# Editing a helical minibinder against ketosteroid isomerase

The target, ketosteroid isomerase from a Gammaproteobacteria bacterium: MMSIEENKKLIKKVLARGLDVMEFLDEDAVWVIPGFGTYRGKQDIYAKLLAPTEKLMESMGSSVITNIIAEGDYVVVESYAKDRMTKSGKPYNNTYCQVYKVVDGLVHEINEYADTAFAKDVFAGG

The starting binder, 87 residues long: SSQDELEMRRIKRDIKKAARVFAQMKKQLIERFEKKMEKAIERGESEEAMRKERRKFERRAERLAKTAAELIAELIEELEKLKEKQQ

Predicted structure:
Amino acid sequence: MMSIEENKKLIKKVLARGLDVMEFLDEDAVWVIPGFGTYRGKQDIYAKLLAPTEKLMESMGSSVITNIIAEGDYVVVESYAKDRMTKSGKPYNNTYCQVYKVVDGLVHEINEYADTAFAKDVFAGG
Amino acid sequence: SSQDELEMRRIKRDIKKAARVFAQMKKQLIERFEKKMEKAIERGESEEAMRKERRKFERRAERLAKTAAELIAELIEELEKLKEKQQ
């Protein structure tokens, strides 16, 4: 069992990696993005979320954490993207609130809330 | 065209990356299973419990292979469509 400070450090590492996060996920991890989908298991997270997203992006830029709160196994992060660019040439600097559950040093759950109206506007034209 | 050539190179790169990611997932799945079996033997778990764990591993390995095949097939289809445009 990791401390809340260890959980915060883990999630800061995850956010620093952009889409390159597979090593942090446990085998049965679930990633939920209301408005877009629910992705169950490492293989589906990669095949149905991470790989398709990577195809749409020219660069991931960085994530700027504005708030990080931890209690028990949960870490809540508020952040915004900086210098994130699509292959179509549109900037995609969305804002996020993500709720992570950490189990045995790995990410077991991610509930991700973003500006879905902004996402739809950026990607619907292309 | 040069745009089509760039996109074909990008798709080929994506196929190679997908193959590496799925190979790593398979390696991790096997390693976890081997460790579970090693611990089960140490704890004296029943043969029935060990067979159940083996069946679970086999189902996970099958799902992983199916998911990998589906993604790579999609990427190959995209590549073949670009090749048809050049004919």

The site centered on a helical stretch of the target carrying K42, Q43, Y46 and A47, with M22 nearby. Target E27 and D28 formed an acidic loop on one flank, and E54 and K55 lay on the other. Two binder helices covered it, with mostly nonpolar side chains in the middle and charged ones at the edges.

Nothing was measured: all structures and effects on binding were computed predictions. Each trial edited the template, meaning the best binder so far, and was compared with it.

## Trial 1: Q28M, L71W

In the template, Q28 on the first helix hydrogen-bonded to target K42, and L71 on the second rested against target Y46 and A47. The modelled interface deteriorated sharply, leaving no reliable pose. Losing the hydrogen bond or forcing in a bulky indole could each have been responsible.

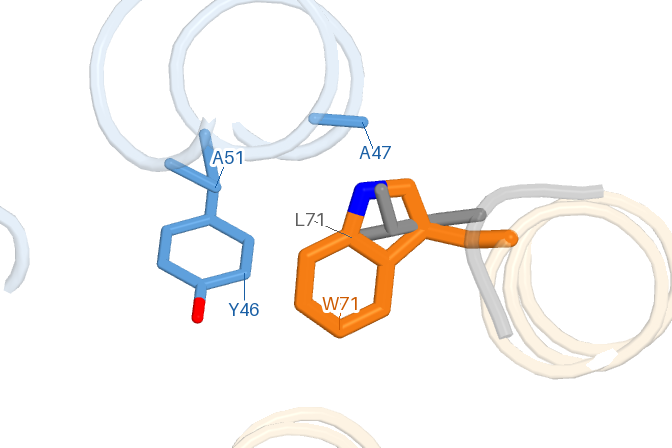
L71W overlaid on the template's pose near target Y46, A47 and A51, with the old side chain gray, the new orange and target residues blue. Here and below, any dashes link polar atoms that lie close in one sampled model; the description keeps to bonds found in a majority of the models.

## Trial 2: K17S, V21F, R32Q

Along the binder's first helix, K17 and R32 formed salt bridges with target E54 and E27, while V21 touched target Y46. The variant was predicted to bind far worse and could not be placed with confidence. Removing two charge pairs was a plausible cost, as was crowding by phenylalanine.

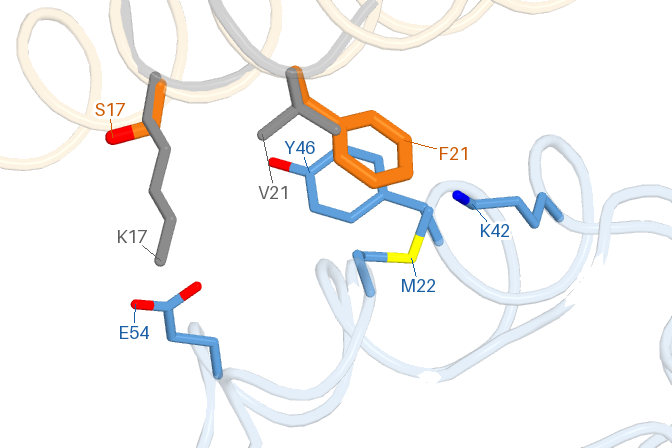
V21F and K17S overlaid on the template's pose near target M22, Y46 and E54.

## Trial 3: Q28Y, L29R, T67N

Binder Q28 hydrogen-bonded to target K42, L29 grazed target E27, and T67 lay against target Q43. The predicted effect was strongly negative. With no dependable pose, contacts could not explain it, though all three replacements were larger and may have fitted poorly.

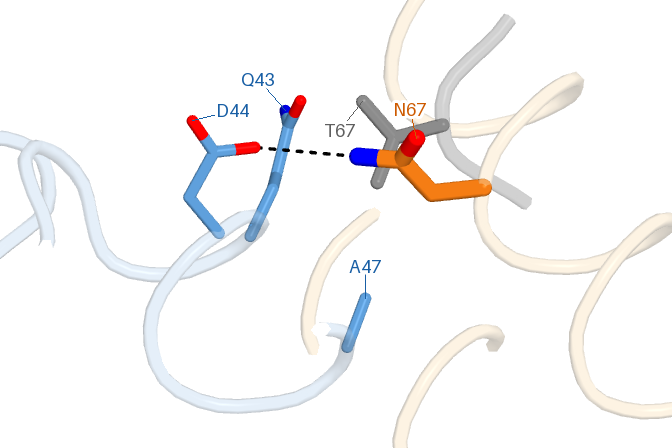
T67N beside target Q43, D44 and A47.

## Trial 4: M25I, L29G

Binder M25 sat centrally among target M22, K42 and Q43, while L29 only brushed target E27. The modelled interface improved, and both edits entered the template.

I25 kept the same partners and G29 remained marginal, so the contacts did not explain the gain. Isoleucine, branched and less flexible than methionine, may have filled the space at a lower entropic cost.

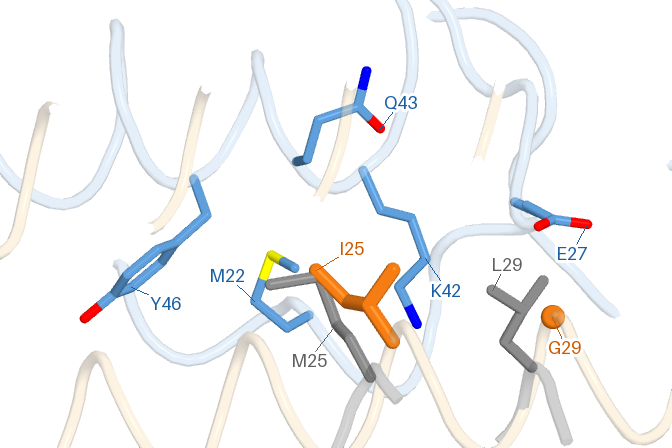
M25I and L29G near target M22, E27, K42 and Q43.

## Trial 5: E7K, K17E, T67Q

Binder E7 had no lasting target contact, K17 paired with target E54, and T67 touched target Q43. This variant underperformed heavily in silico, with no trustworthy pose. Reversing the charge at position 17 probably set up repulsion with target E54, though the other edits may have contributed.

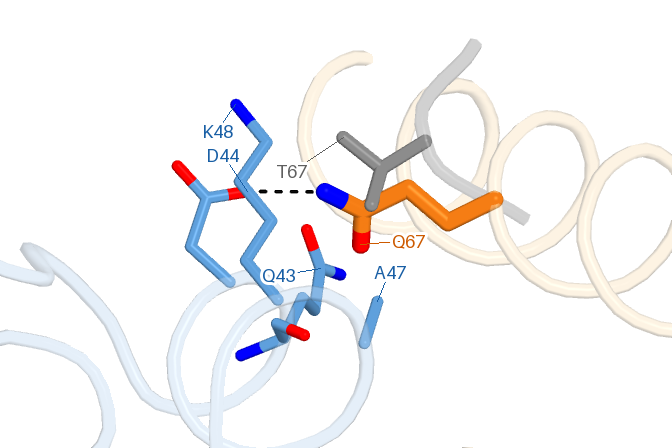
T67Q beside target Q43, D44, A47 and K48.

## Trial 6: D14Q, T67V, E74A

Of these binder residues, only T67 had a steady partner, target Q43. The modelled interaction got stronger, and all three edits were carried forward.

V67 still met target Q43, Q14 lightly touched target E54 and K55, and A74 stayed unengaged. Elsewhere, binder R10 gained a salt bridge to target E58, and A18 reached target Y46. Valine resembles threonine with a methyl replacing the hydroxyl, which may have suited the methylenes of target Q43, but no edit was isolated.

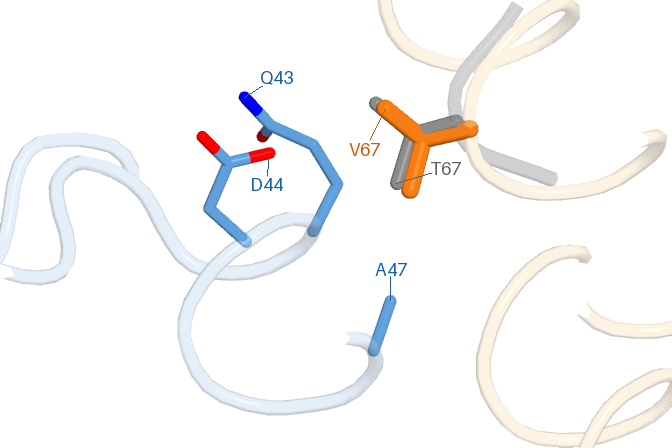
T67V beside target Q43, D44 and A47.

## Trial 7: Q14L, K17E, I25L

Binder Q14 skimmed target E54 and K55, K17 bridged to target E54, and I25 nestled against target M22 and K42. Predicted binding was much worse, and the pose was uncertain. K17E was again a suspect, although leucine's different branching could also have disturbed the center.

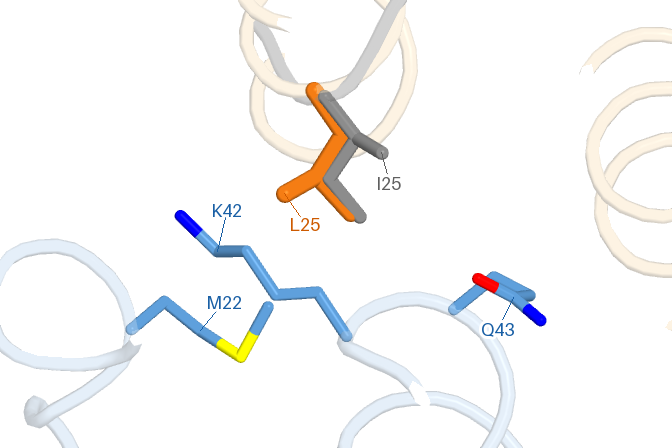
I25L overlaid on the template's pose near target M22, K42 and Q43.

## Trial 8: I25M, E42A, R60H

Binder I25 contacted target M22 and K42, E42 had no regular partner, and R60 formed salt bridges with target E27 and D28. The modelled interaction got weaker.

M25 touched target M22, K42 and Q43, while H60 lay against target E27 and hydrogen-bonded to it. Binder F22 lost target Q43, and R32 lost its bridge to target D28. Histidine, shorter than arginine and mostly neutral, probably held the acidic loop less well, though restoring methionine may also have mattered.

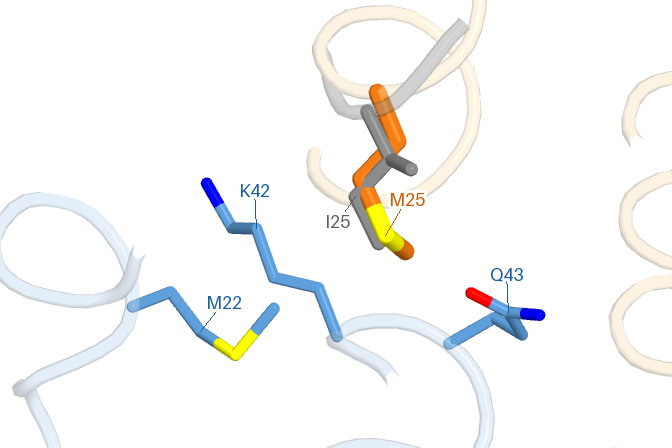
I25M among target M22, K42 and Q43.

## Trial 9: V21L, G29K, R60H

Binder V21 lay against target M22 and Y46, G29 scarcely reached target E27, and R60 bridged to the acidic loop. The predicted effect was large and negative, with no credible pose. Beyond the loss of arginine, extra bulk at positions 21 and 29 may have obstructed the first helix.

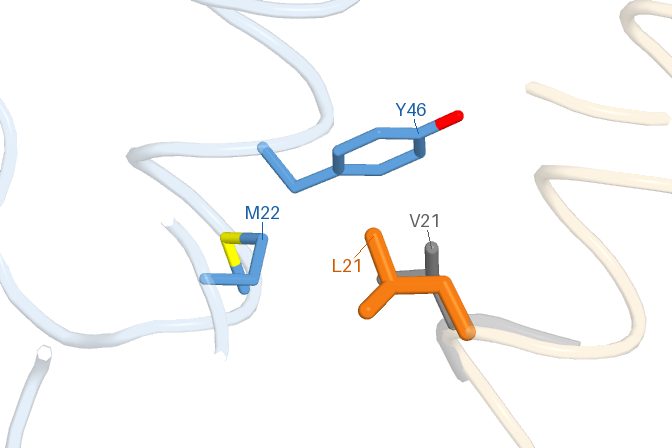
V21L overlaid on the template's pose near target M22 and Y46.

## Trial 10: E48G, L71H

On the binder's second helix, E48 made no persistent target contact, and L71 touched target Y46 and A47. Predicted binding was essentially unchanged, so the template stayed.

H71 retained only target A47. Binder R63 gained contact with target Q43, while R10, A18 and V21 lost their links to target E58, Y46 and M22, respectively. Gains and losses may have cancelled.

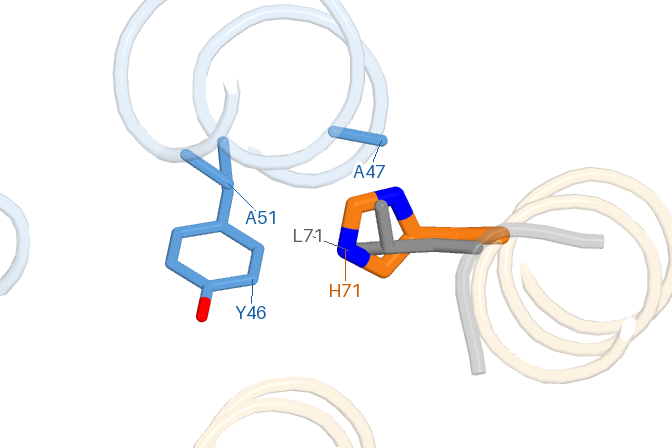
L71H beside target Y46, A47 and A51.

## Trial 11: R10E, A18M, I25K

Binder R10 bridged to target E58, hydrogen-bonded to the backbone of target M57, and pressed against the like-charged target K87. Binder A18 touched target Y46, and I25 met target M22 and K42. The modelled interface deteriorated severely, and no clear pose emerged. Burying a lysine beside target K42 was one likely penalty.

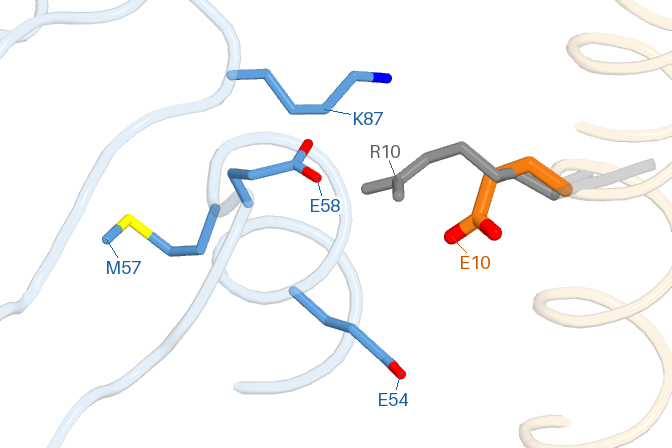
R10E overlaid on the template's pose near target M57, E58 and K87.

## Trial 12: R10H, I25Q, R60K

Binder R10 engaged target M57, E58 and K87, I25 sat against target M22 and K42, and R60 paired with the acidic loop. The variant greatly underperformed in silico, its placement unresolved. Glutamine's polarity may have been unwelcome in the center, and lysine kept arginine's charge without its broad hydrogen-bonding head.

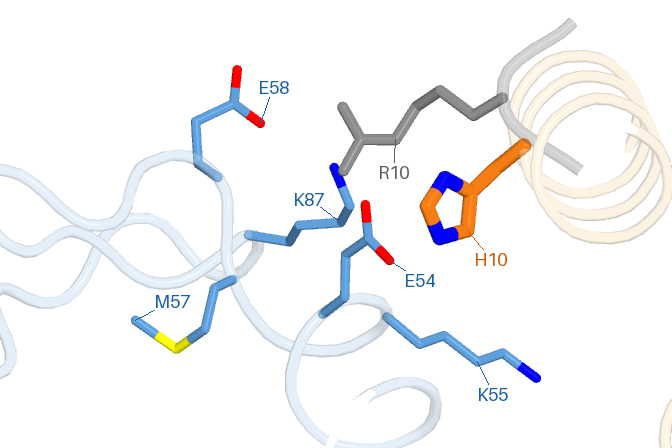
R10H near target E54, M57, E58 and K87.

## Trial 13: A18W, R32Y, L71F

Binder A18 touched target Y46, R32 bridged to target E27 and D28, and L71 covered target Y46 and A47. The variant was predicted to bind worse.

It adopted another pose, with W18 on target V99 and N111, Y32 on target I4, and F71 on target C97 and Y113. The aromatic rings perhaps fitted the original site poorly.

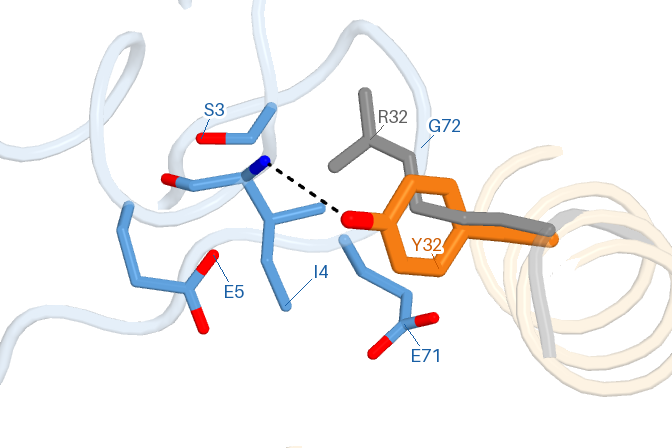
R32Y near target S3, I4 and E5, with the old binder overlaid on the new pose.

## Trial 14: F22Y, L64R, E78Q

Binder F22 leaned on target Q43 and Y46, L64 grazed target Q43, and E78 formed a salt bridge with target K55. The modelled interaction became far weaker and lacked a convincing pose. Added polarity near the center and the lost charge pair were both plausible causes.

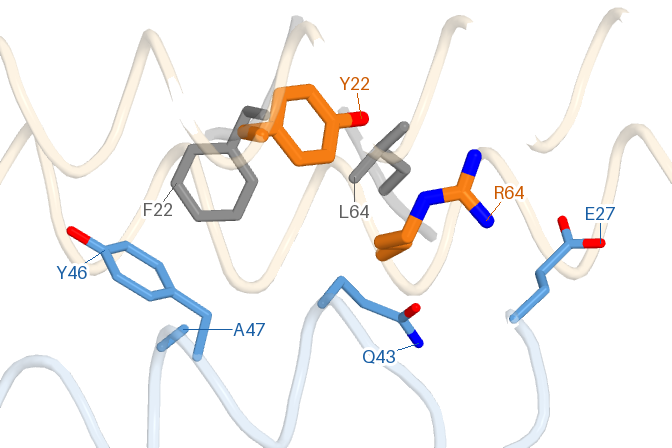
F22Y and L64R overlaid on the template's pose near target Q43, Y46 and A47.

## Trial 15: K17Q, F22W, L64Y

Binder K17 paired with target E54, F22 contacted target Q43 and Y46, and L64 just reached target Q43. The predicted effect was strongly negative, and the binder could not be reliably positioned. Two larger side chains may have overfilled the center, while glutamine gave up a salt bridge.

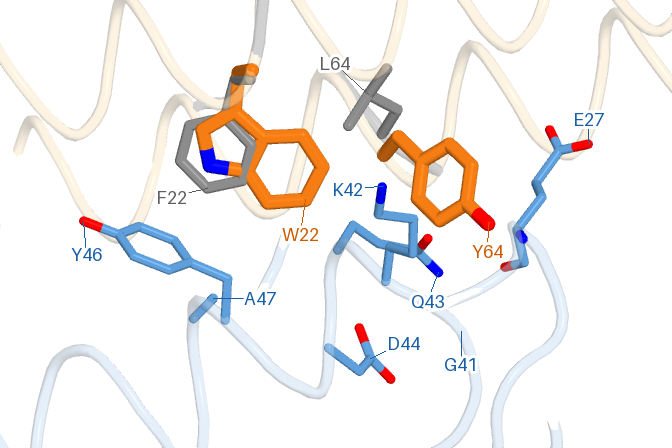
L64Y and F22W overlaid on the template's pose near target K42, Q43 and Y46.

## Trial 16: Q28A, V67E, E78W

Binder Q28 hydrogen-bonded to target K42, V67 touched target Q43, and E78 paired with target K55. The variant was predicted to bind far worse.

In a different pose, A28 met target E71 and W78 met target P34 and G35. Binder E67 hydrogen-bonded to target N67 but lay against the target's own negatively charged E78. Disrupting three contacts together probably left the original site unattractive.

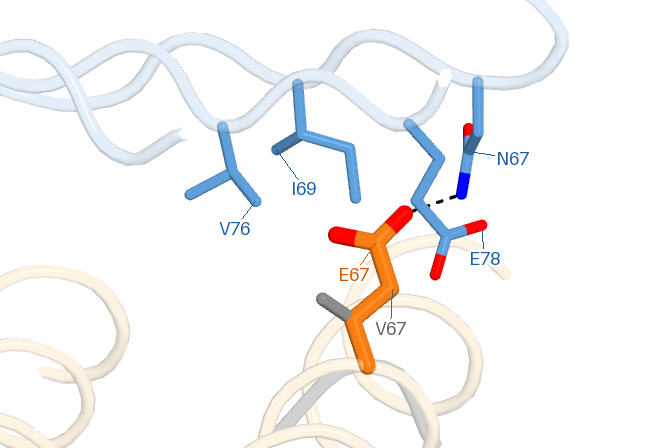
V67E near target N67, I69 and E78, with the old binder overlaid on the new pose.

## Trial 17: R10I, I11L, L71H

Binder R10 engaged target M57 and E58 while close to target K87, I11 had no stable partner, and L71 touched target Y46 and A47. The variant outperformed the template in silico and replaced it.

I10 made no steady contact, L11 brushed target K55, and H71 rested on target A47. Binder R63 gained target Q43, while E7, A18 and V21 lost target K87, Y46 and M22, respectively. Since L71H had made little difference alongside E48G, the gain probably involved position 10 or 11. Relief of repulsion with target K87 was possible, although removing R10 had not rescued the variants with polar residues at position 25.

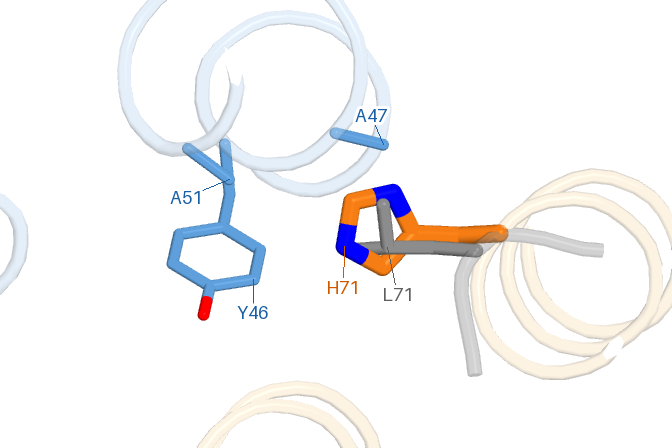
L71H next to target Y46, A47 and A51.

## Trial 18: K26M, R32H, R60H

Binder K26 had no consistent target contact, whereas R32 and R60 bridged to target E27 and D28, respectively. The modelled interface deteriorated greatly, without a settled pose. Two mostly neutral histidines were probably poor substitutes for arginines facing an acidic loop.

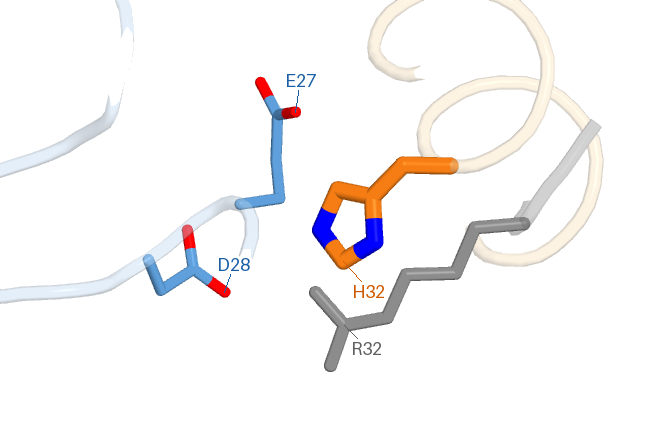
R32H beside target E27 and D28.

## Trial 19: R60L, R63L, E70P

Binder R60 touched target E27 and bridged to D28. Binder R63 lay on target Q43 and paired with target D44, near target K48, while E70 had no steady partner. Predicted binding was far worse.

The binder moved, with L60 grazing target E71, L63 on target N67 and I69, and P70 unengaged. Losing two salt bridges probably hurt, and proline may have distorted the second helix.

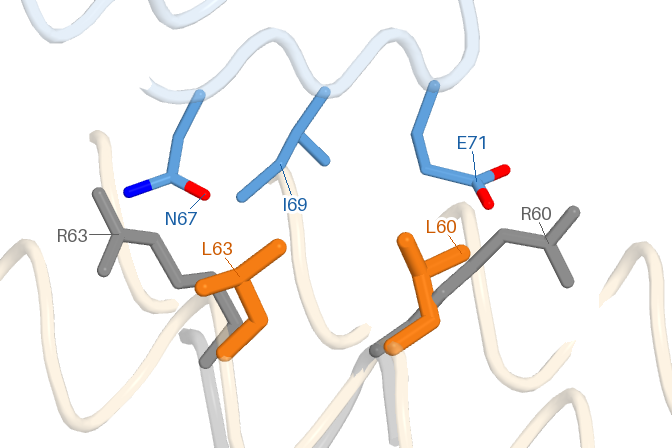
R63L and R60L near target N67, I69 and E71, with the old binder overlaid on the new pose.

## What the predictions favored

The best design came from trial 17: SSQDELEMRILKRQIKKAARVFAQIKKQGIERFEKKMEKAIERGESEEAMRKERRKFERRAERLAKVAAEHIAALIEELEKLKEKQQ

It carried R10I, I11L, D14Q, M25I, L29G, T67V, L71H and E74A, had a confidently modelled interface, and was predicted to bind far better than the start.

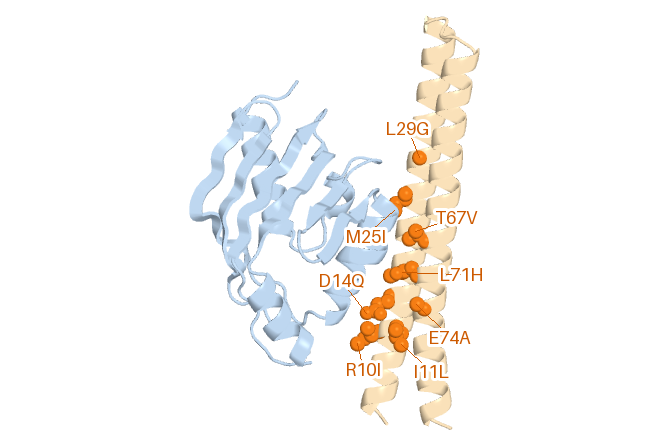
The final complex, with the target pale blue, the binder pale orange and side chains changed from the start as orange spheres.

In the center, the predictions favored nonpolar binder residues of closely matched size: V21 and F22 on target Y46, I25 among target M22, K42 and Q43, and V67 on target Q43. Binder position 71, over target A47, accepted leucine or histidine.

Around that center, they favored complementary polar partners: binder R32, R60 and R63 for target E27, D28 and D44, binder K17 for target E54, binder E78 for target K55, and binder Q28 for a hydrogen bond to target K42.

Because edits came in groups, the warnings were inferences. The predictions argued against neutralizing or reversing those charges, placing polar residues at binder position 25, enlarging the central side chains, and putting proline within a helix.